Fitting a nanobody to an acidic, partly aromatic surface

How do you grip a surface that is charged in one place and oily in the next? That is the problem posed by this site on the addiction module antidote protein from Pseudomonas. Its helices carry carboxylates, which give up water reluctantly unless offered a polar partner, while nearby aromatic rings and small nonpolar side chains call for close packing.

The target sequence is: MAEQFTRFDAAEFLKTPEEMAAYLDACFEEDAGDGVLIRAALNDIARAQGMTQVARDAGLGRESLYKALSSTGNPEFATIMKVMKALGLRLHATAI

Our binder, a nanobody, starts as: DVQLVESGGGLVQPGGSLRLSCAASGFTFSDYSMSWFRQAPGKEREFIGAIRRSGGSTYYADSEKGRFTISRDNSKNTLYLQMNSLRPEDTAVYYCAAYRIIRGEEGRLAIYWGQGTLVTVSS

The two are predicted to dock like this:
């Protein structure tokens, strides 16, 4: 009846930029258009890569990154772009 | 019960080709993105690639680009991995995985793993 799911270790799945891109793509596919899943996905990726290292690479304080990507965060677009670059990812637009 | 069953593994000569299948049951296959991984003896599990729920977009590890092709047939609940130009270094257990985004739950990614199928590339 109801499916069960198991939280997986994101580090096991989010090791490479290609895996990160695949994950983000799935999140874009599911996002309601408000970016909530995208912020959540970036949080998952950043945690898998190491928050301290990602913050350093993005030019952000560790606490600032944590708050920005949290469920109550509302990061500026510039912050999102810094995080994307720090993760080795580039945004790309395609027609739907 | 959720099941992912890989098949098609076996012994193959260097330069040969092999097609792996991953048969899915116990969940709505078309709601899940799918991926292939492999694990050689004594090594960490390695990402091969992933494919969208609809089958339109695929993502491949750089090292496997051009030799491996992922496809899916949602009407048969089956994921495929076509492997060409096989080398001894491709010897590994190959696993499929199904994943989807679960809204409103901690650990937003749901993932299921198959049991694996052994591919041996040797003369």
């Amino acid at each position: 009846m109801a499916e069960q799911f198991t939280r997986f270790d994101a580090a096991e799945f989010l090791k490479t930029p290609e895996e990160m891109a695949a994950y983000l793509d799935a999140c874009f596919e599911e996002d309601a258009g408000d970016g909530v899943l995208i912020r959540a996905a970036l949080n998952d990726i950043a945690r898998a890569q190491g928050m301290t290292q990602v913050a350093r690479d993005a030019g952000l304080g560790r606490e600032s990154l944590y708050k920005a990507l949290s469920s109550t965060g509302n990061p500026e677009f510039a912050t999102i772009m810094k995080v994307m670059k720090a993760l080795g990812l580039r945004l790309h637009a395609t027609a739907i | 019960d959720v099941q992912l069953v890989e098949s098609g593994g076996g012994l193959v000569q260097p330069g040969g080709s092999l097609r792996l299948s991953c048969a899915a049951s116990g969940f709505t296959f078309s709601d899940y993105s799918m991926s292939w991984f492999r694990q050689a003896p004594g090594k960490e599990r390695e990402f091969i690639g992933a494919i969208r729920r609809s089958g339109g977009s695929t993502y491949y590890a750089d090292s496997e680009k051009g030799r491996f092709t992922i496809s899916r047939d949602n009407s048969k609940n089956t994921l495929y991995l076509q492997m060409n130009s096989l080398r001894p270094e491709d010897t590994a257990v190959y696993y499929c995985a199904a994943y989807r985004i679960i809204r409103g739950e901690e650990g937003r990614l749901a993932i299921y793993w198959g049991q694996g199928t052994l591919v041996t590339v040797s003369s």

Every structure and effect here comes from computing and comparing predicted complexes, not from measurement. Numbering runs sequentially along each chain, not by an antibody scheme.

At the start, the binder's CDR2 loop faces target D25, E29 and E30, while its CDR3 loop and framework F37 gather around target F13. We compare each design with the parent sequence, meaning the best one so far.

Is binding to the target lower or higher after A110L, in CDR3?

Prediction: higher. Alanine has no lasting contact with the target, whereas leucine reaches the strand residue R7 of the target. Arginine has a hydrocarbon stem beneath its charge, and covering that stem plausibly accounts for the gain. A110L joins the parent sequence.

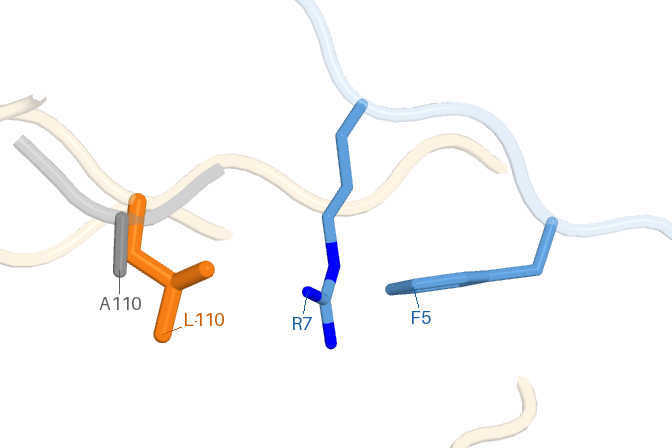
A110L beside target F5 and R7, with the old side chain in gray, the new one in orange and target residues in blue. The close-ups each come from a single predicted structure, whose polar contacts are dashed; the discussion ignores those that don't recur across predictions.

Does the R103L variant bind more tightly than the parent sequence does?

Prediction: no, far less tightly. This CDR3 arginine donates a hydrogen bond to the backbone of target E30. A leucine side chain cannot do that, which may be the trouble, but the variant yields no reliable complex to inspect.

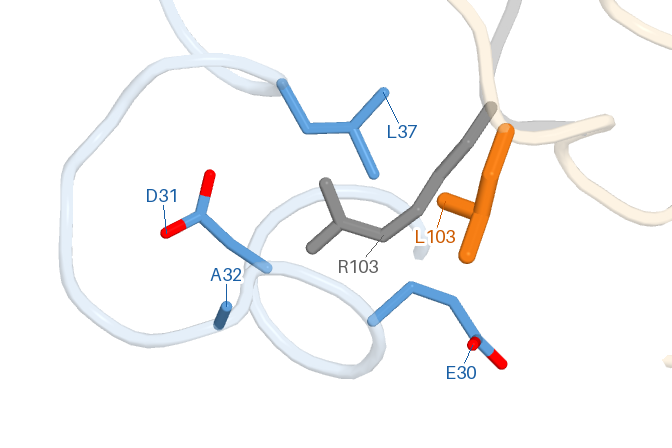
R103L with target E30, D31, A32 and L37.

Would Y99F together with R108L, both in CDR3, be a step backward?

Prediction: yes, binding worsens. Phenylalanine keeps tyrosine's contact with target F13 and even adds target A26, while position 108 makes no consistent contact before or after. The contacts do not explain the loss, and we cannot assign it to either substitution.

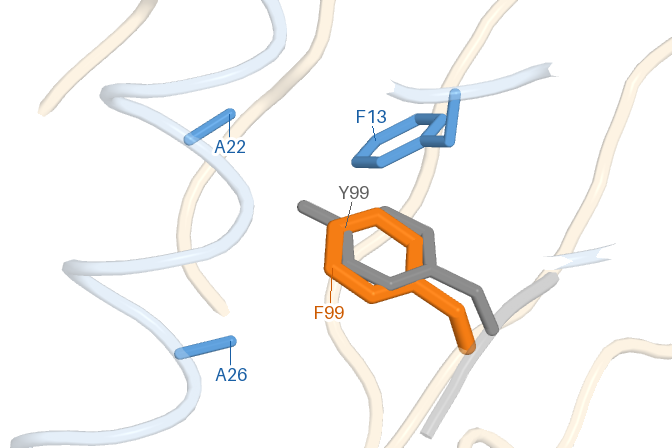
Y99F with target F13, A22 and A26.

What about Y99H alone: is binding lower or higher?

Prediction: much lower. Tyrosine rests against target F13, but with histidine the binder cannot be placed with confidence. A smaller, more polar ring is presumably a poor partner for that phenyl group.

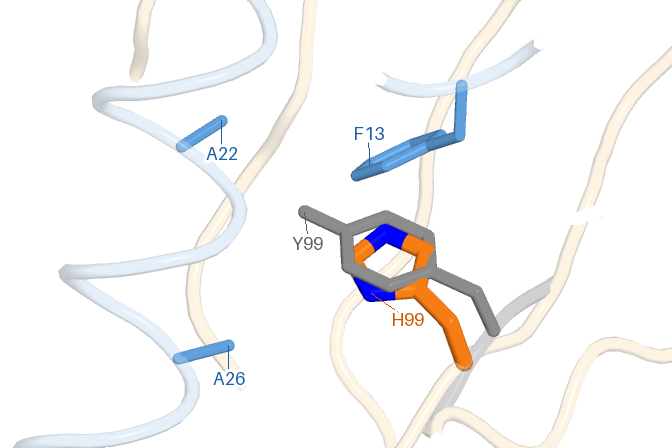
Y99H near target F13, A22 and A26.

Does A50L, in CDR2, give a tighter binder than the parent sequence?

Prediction: no, a much weaker one. Alanine only grazes target A22, which might look like room to grow, yet leucine leaves the binding arrangement uncertain. The space may simply be too small for a branched side chain.

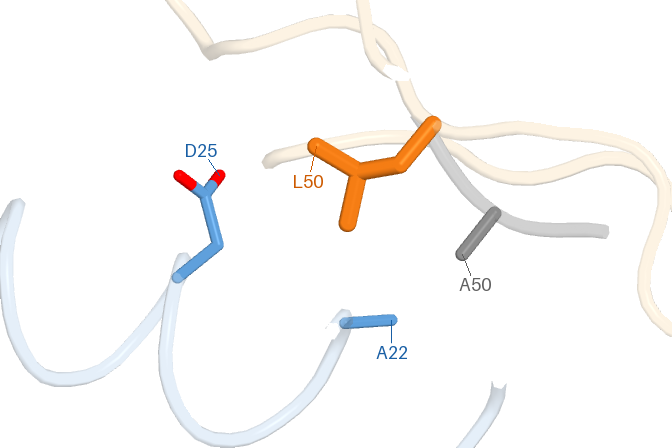
A50L with target A22 and D25.

Would Y99L set this binder back?

Prediction: yes, binding weakens. Leucine loses tyrosine's packing against target F13 and finds no regular partner instead. Being hydrophobic is evidently not enough here; the reach and flat face of the ring probably matter too.

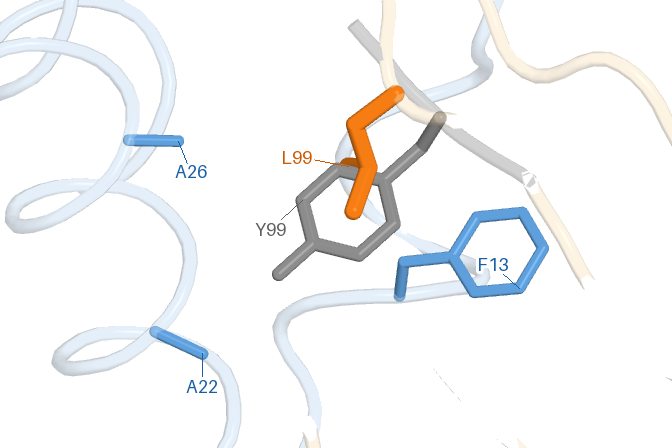
Y99L alongside target F13, A22 and A26.

Does binding fall or rise when Y59L in CDR2 is combined with Y99M?

Prediction: it falls. Y59 lies across target A21, A22 and D25 and hydrogen bonds to that aspartate; leucine meets only target E18 and A21. Methionine keeps the contact with target F13, and the backbone of binder E106 and G107 gains hydrogen bonds to target R7. The lost bond to target D25 is a reasonable suspect, but either substitution could contribute.

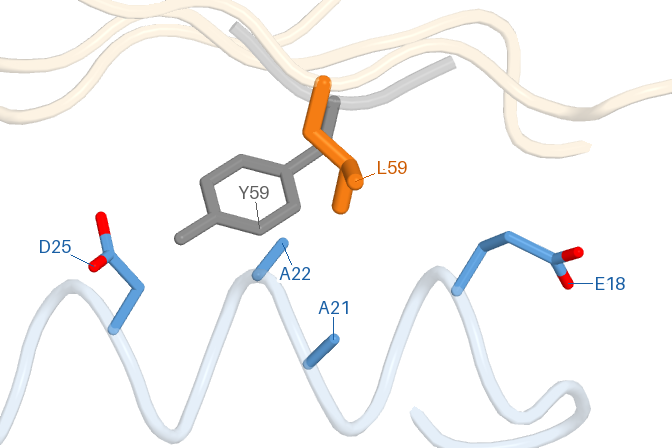
Y59L with target E18, A21, A22 and D25.

Does the R52N variant, altered in CDR2, hold the target more tightly than the parent sequence?

Prediction: yes, more tightly. Arginine's salt bridge to target D25 becomes a hydrogen bond from asparagine, and packing against target D25 and E29 survives. Binder Y99 also picks up target A26. A compact amide seems to fit better than a long cation, even among acids. R52N is carried forward with A110L.

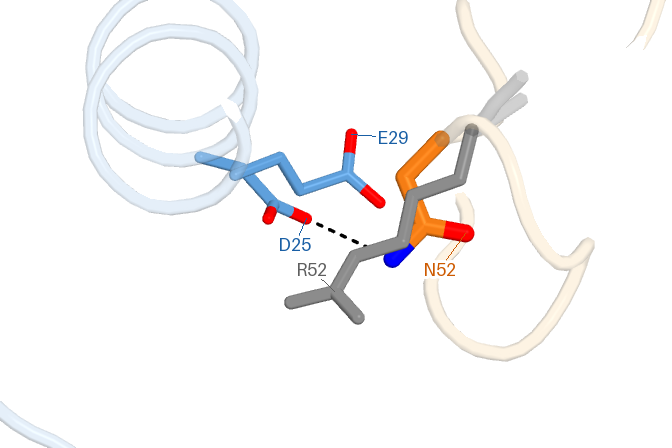
R52N with target D25 and E29.

Would N52R, paired with I111N in CDR3, be a step backward?

Prediction: yes, a long one. The restored arginine forms salt bridges with target D25 and E29, while position 111 trades target T6 for F5 and stays against F13. Elsewhere, binder R53 loses its hydrogen bond to the backbone of target E29, and binder R100 its salt bridge to target E30. Undoing R52N probably explains part of the drop, and I111N may add to it.

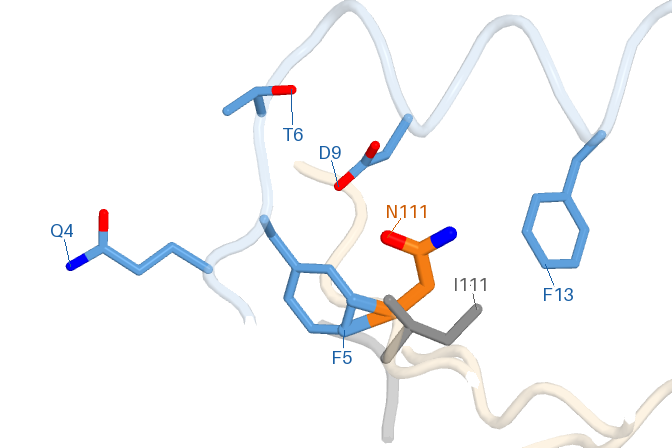
I111N with target Q4, F5, T6, D9 and F13.

Is binding lower or higher after G107V, in CDR3?

Prediction: neither; essentially the same. Glycine just brushes target R7, whereas valine settles against target L37 and A40. The new nonpolar contact may be offset by the loss of glycine's backbone freedom. The parent sequence keeps glycine.

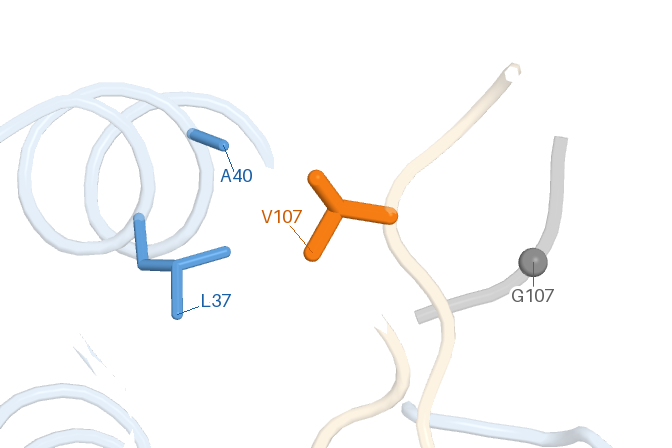
G107V near target L37 and A40, with the old binder laid onto the new pose.

Does the I111D variant bind more tightly than the parent sequence?

Prediction: no, less tightly. Isoleucine sits against target T6 and F13; aspartate gives up that packing and hardly reaches target F5. A short, charged group likely prefers water to this aromatic neighborhood.

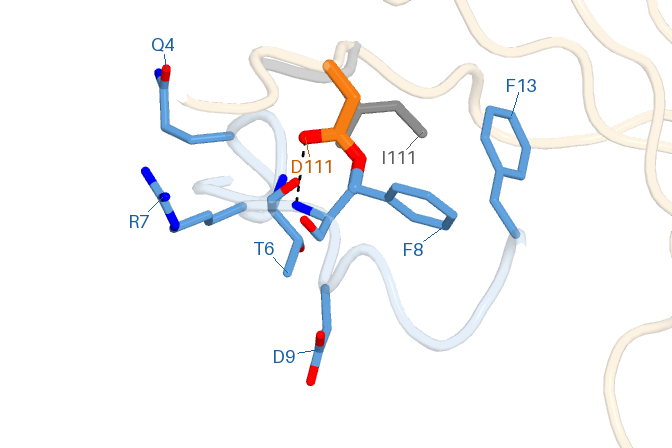
I111D with target Q4, T6, R7, F8, D9 and F13.

Would R53Q, in CDR2, cost this binder ground?

Prediction: yes, binding worsens. Arginine forms salt bridges with target E29 and E30, along with hydrogen bonds to E29 that involve backbone atoms. Glutamine retains only the packing against target E29. Binder N52 gains a hydrogen bond to that glutamate, but this apparently cannot replace the charge pairing.

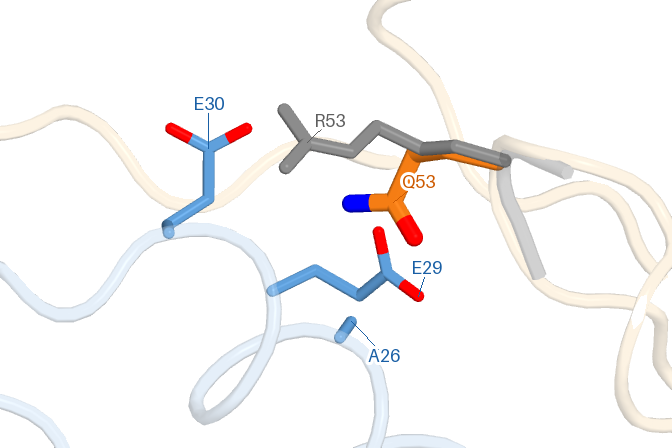
R53Q with target A26, E29 and E30.

Is binding lower or higher with both I101P and I111Q in CDR3?

Prediction: higher. Proline keeps isoleucine's contacts with target A26, C27 and E30 but releases Y23 and L37. Position 111 leaves target F13 for F8, and its backbone now hydrogen bonds with that of target T6. The binder shifts on the target, and its framework V2 engages target Q4 and F5.

Proline may stiffen the loop while the stretch around Q111 pairs with the target strand, although neither substitution can take the credit alone. Both enter the parent sequence, so our comparisons now begin from this shifted arrangement.

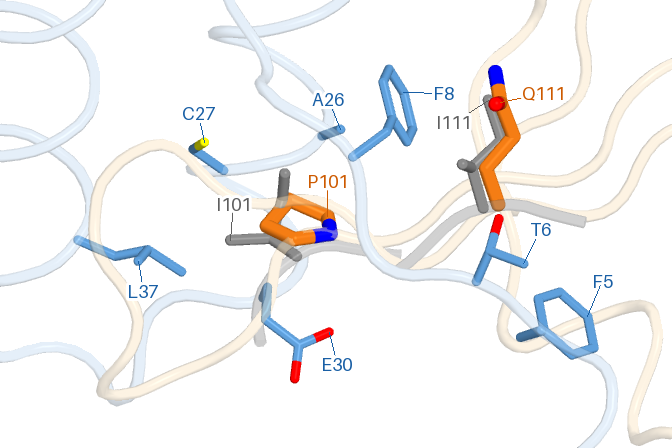
I101P and I111Q with target F5, T6, F8, A26, C27, E30 and L37.

Does Y32L, in CDR1, tighten the hold of this parent sequence?

Prediction: no, it loosens it greatly. Tyrosine lies against target F5, while leucine maintains no contact, and binder V2 also lets go of target Q4 and F5. The ring appears to support a whole cluster around the target's N-terminal segment.

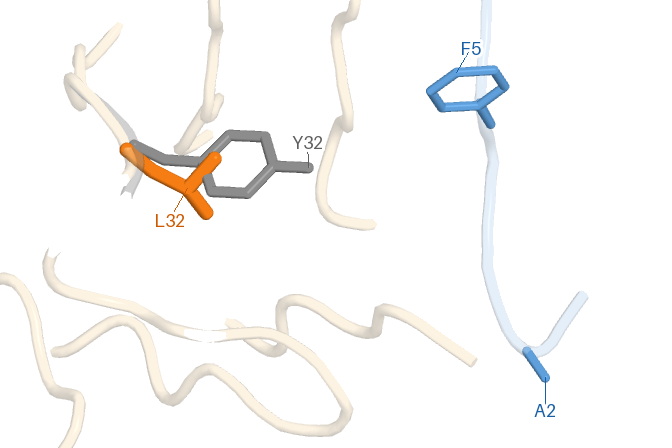
Y32L with target A2 and F5.

Would N52Y be a step backward?

Prediction: yes, binding worsens sharply. Asparagine tucks against target D25 and E29 and hydrogen bonds to the former; with tyrosine, no trustworthy complex emerges. Since arginine also trails asparagine here, a fair inference is that this position suits a small polar side chain.

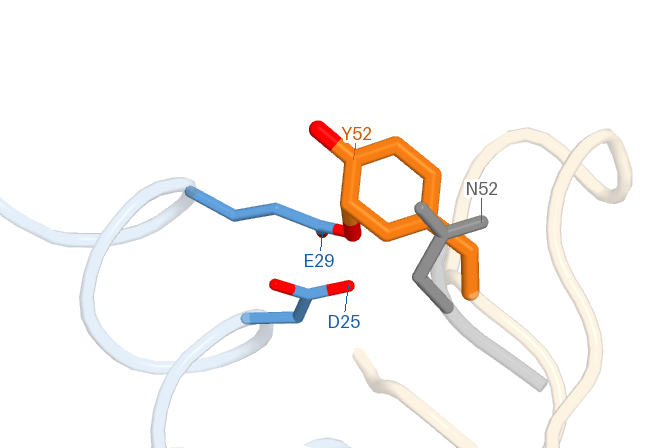
N52Y beside target D25 and E29.

Does binding go down or up after R53N?

Prediction: far down. Asparagine still touches target E29, but the salt bridges to target E29 and E30 vanish. Farther away, binder V2, F27 and Y32 all lose target F5. As with glutamine, a neutral amide falls short, which suggests that arginine's charge and reach help seat the binder.

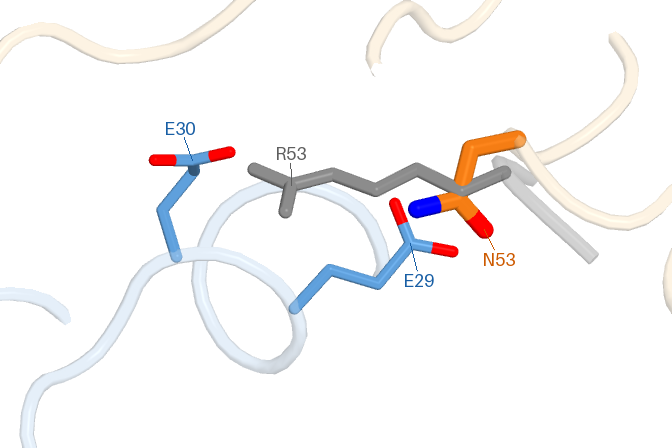
R53N with target E29 and E30.

Does the G107K variant bind more tightly than the parent sequence does?

Prediction: no, about as tightly. Glycine's backbone now hydrogen bonds to target A10 and D44; lysine instead lies against target R7, positive beside positive. The binder shifts, gaining contacts that include a salt bridge from its E44 to target K15, while its F27 and Y32 leave target F5. Gains and losses seem to cancel, and glycine stays.

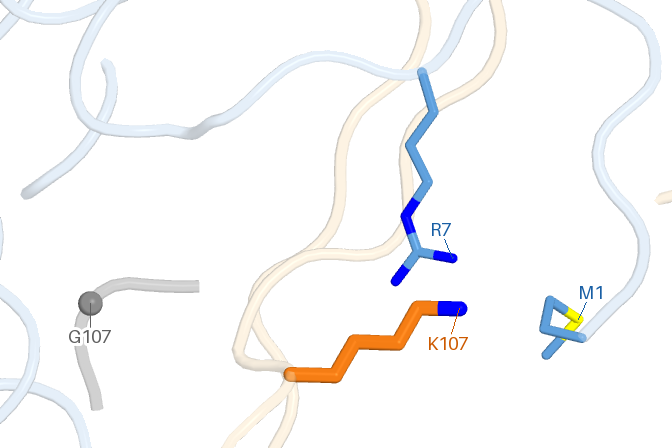
G107K near target M1 and R7, with the old binder laid onto the new pose.

Would A98V, at the base of CDR3, be a setback?

Prediction: yes, a severe one. Alanine's methyl group already meets target F5, and the valine variant has no dependable placement. Crowding is the likely cause, since valine branches right beside the backbone.

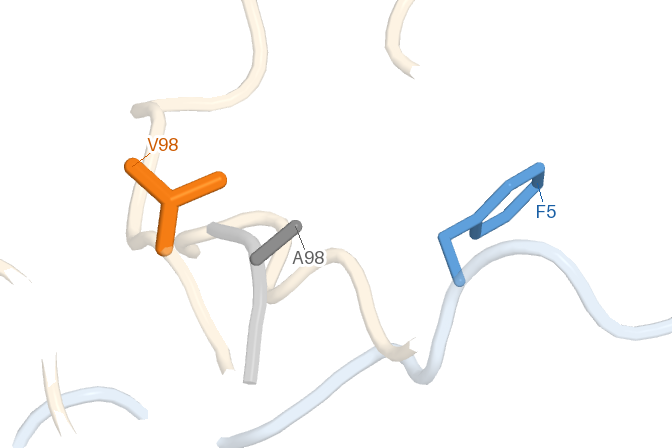
A98V with target F5.

Is binding lower or higher after R103F?

Prediction: lower. Arginine holds target E30 through a salt bridge and a hydrogen bond to its backbone; phenylalanine leans on target L37 instead. Binder F47 and Q115 gain contact with target E18 and M1, respectively, but binder V2 loses target Q4 and F5. Taken with R103L, this suggests that nonpolar bulk cannot stand in for arginine's polar contacts.

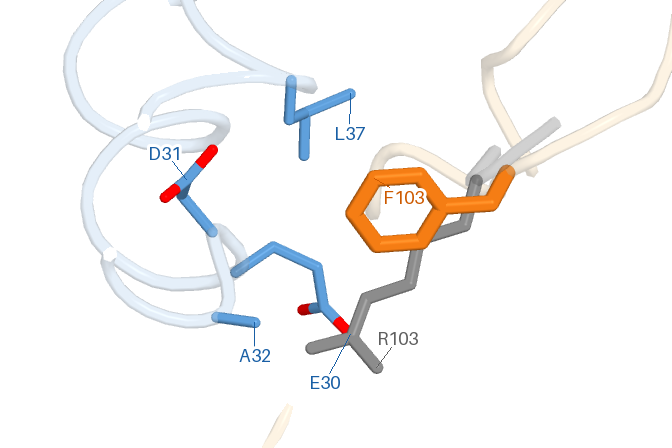
R103F with target E30, D31, A32 and L37.

The best design in the series therefore carries R52N, I101P, A110L and I111Q. It is predicted to bind far better than the start, with moderate confidence in the modelled interface.

Its sequence is: DVQLVESGGGLVQPGGSLRLSCAASGFTFSDYSMSWFRQAPGKEREFIGAINRSGGSTYYADSEKGRFTISRDNSKNTLYLQMNSLRPEDTAVYYCAAYRPIRGEEGRLLQYWGQGTLVTVSS

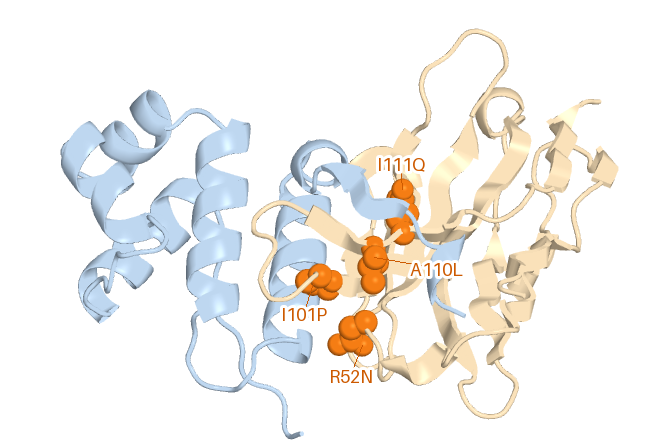
The whole final complex, with the target in pale blue, the binder in pale orange and side chains that differ from the start as orange spheres.

So what does this target want from a binder? Along its acidic helix, the predictions favor arginine at binder positions 53 and 103, the first pairing with target E29 and E30, the second with E30. Positive charge is not preferred everywhere, though: at target D25 they favor compact N52, with Y59 alongside as another hydrogen bond donor. Against target F13, tyrosine is the favored choice at binder position 99.

At the target's N-terminal end, the predictions favor enclosing its F5 with binder V2, F27, Y32, A98, L110 and Y112, and pairing the backbone of binder L109 and Q111 with target F8 and T6. Q111 is supported only in combination with P101, while position 107 accepts valine or lysine without benefit. What the predictions advise against is extra bulk at binder positions 50, 52 and 98, an acid at 111, leucine in place of the rings at 32 and 99, and neutral replacements for the arginines at 53 and 103.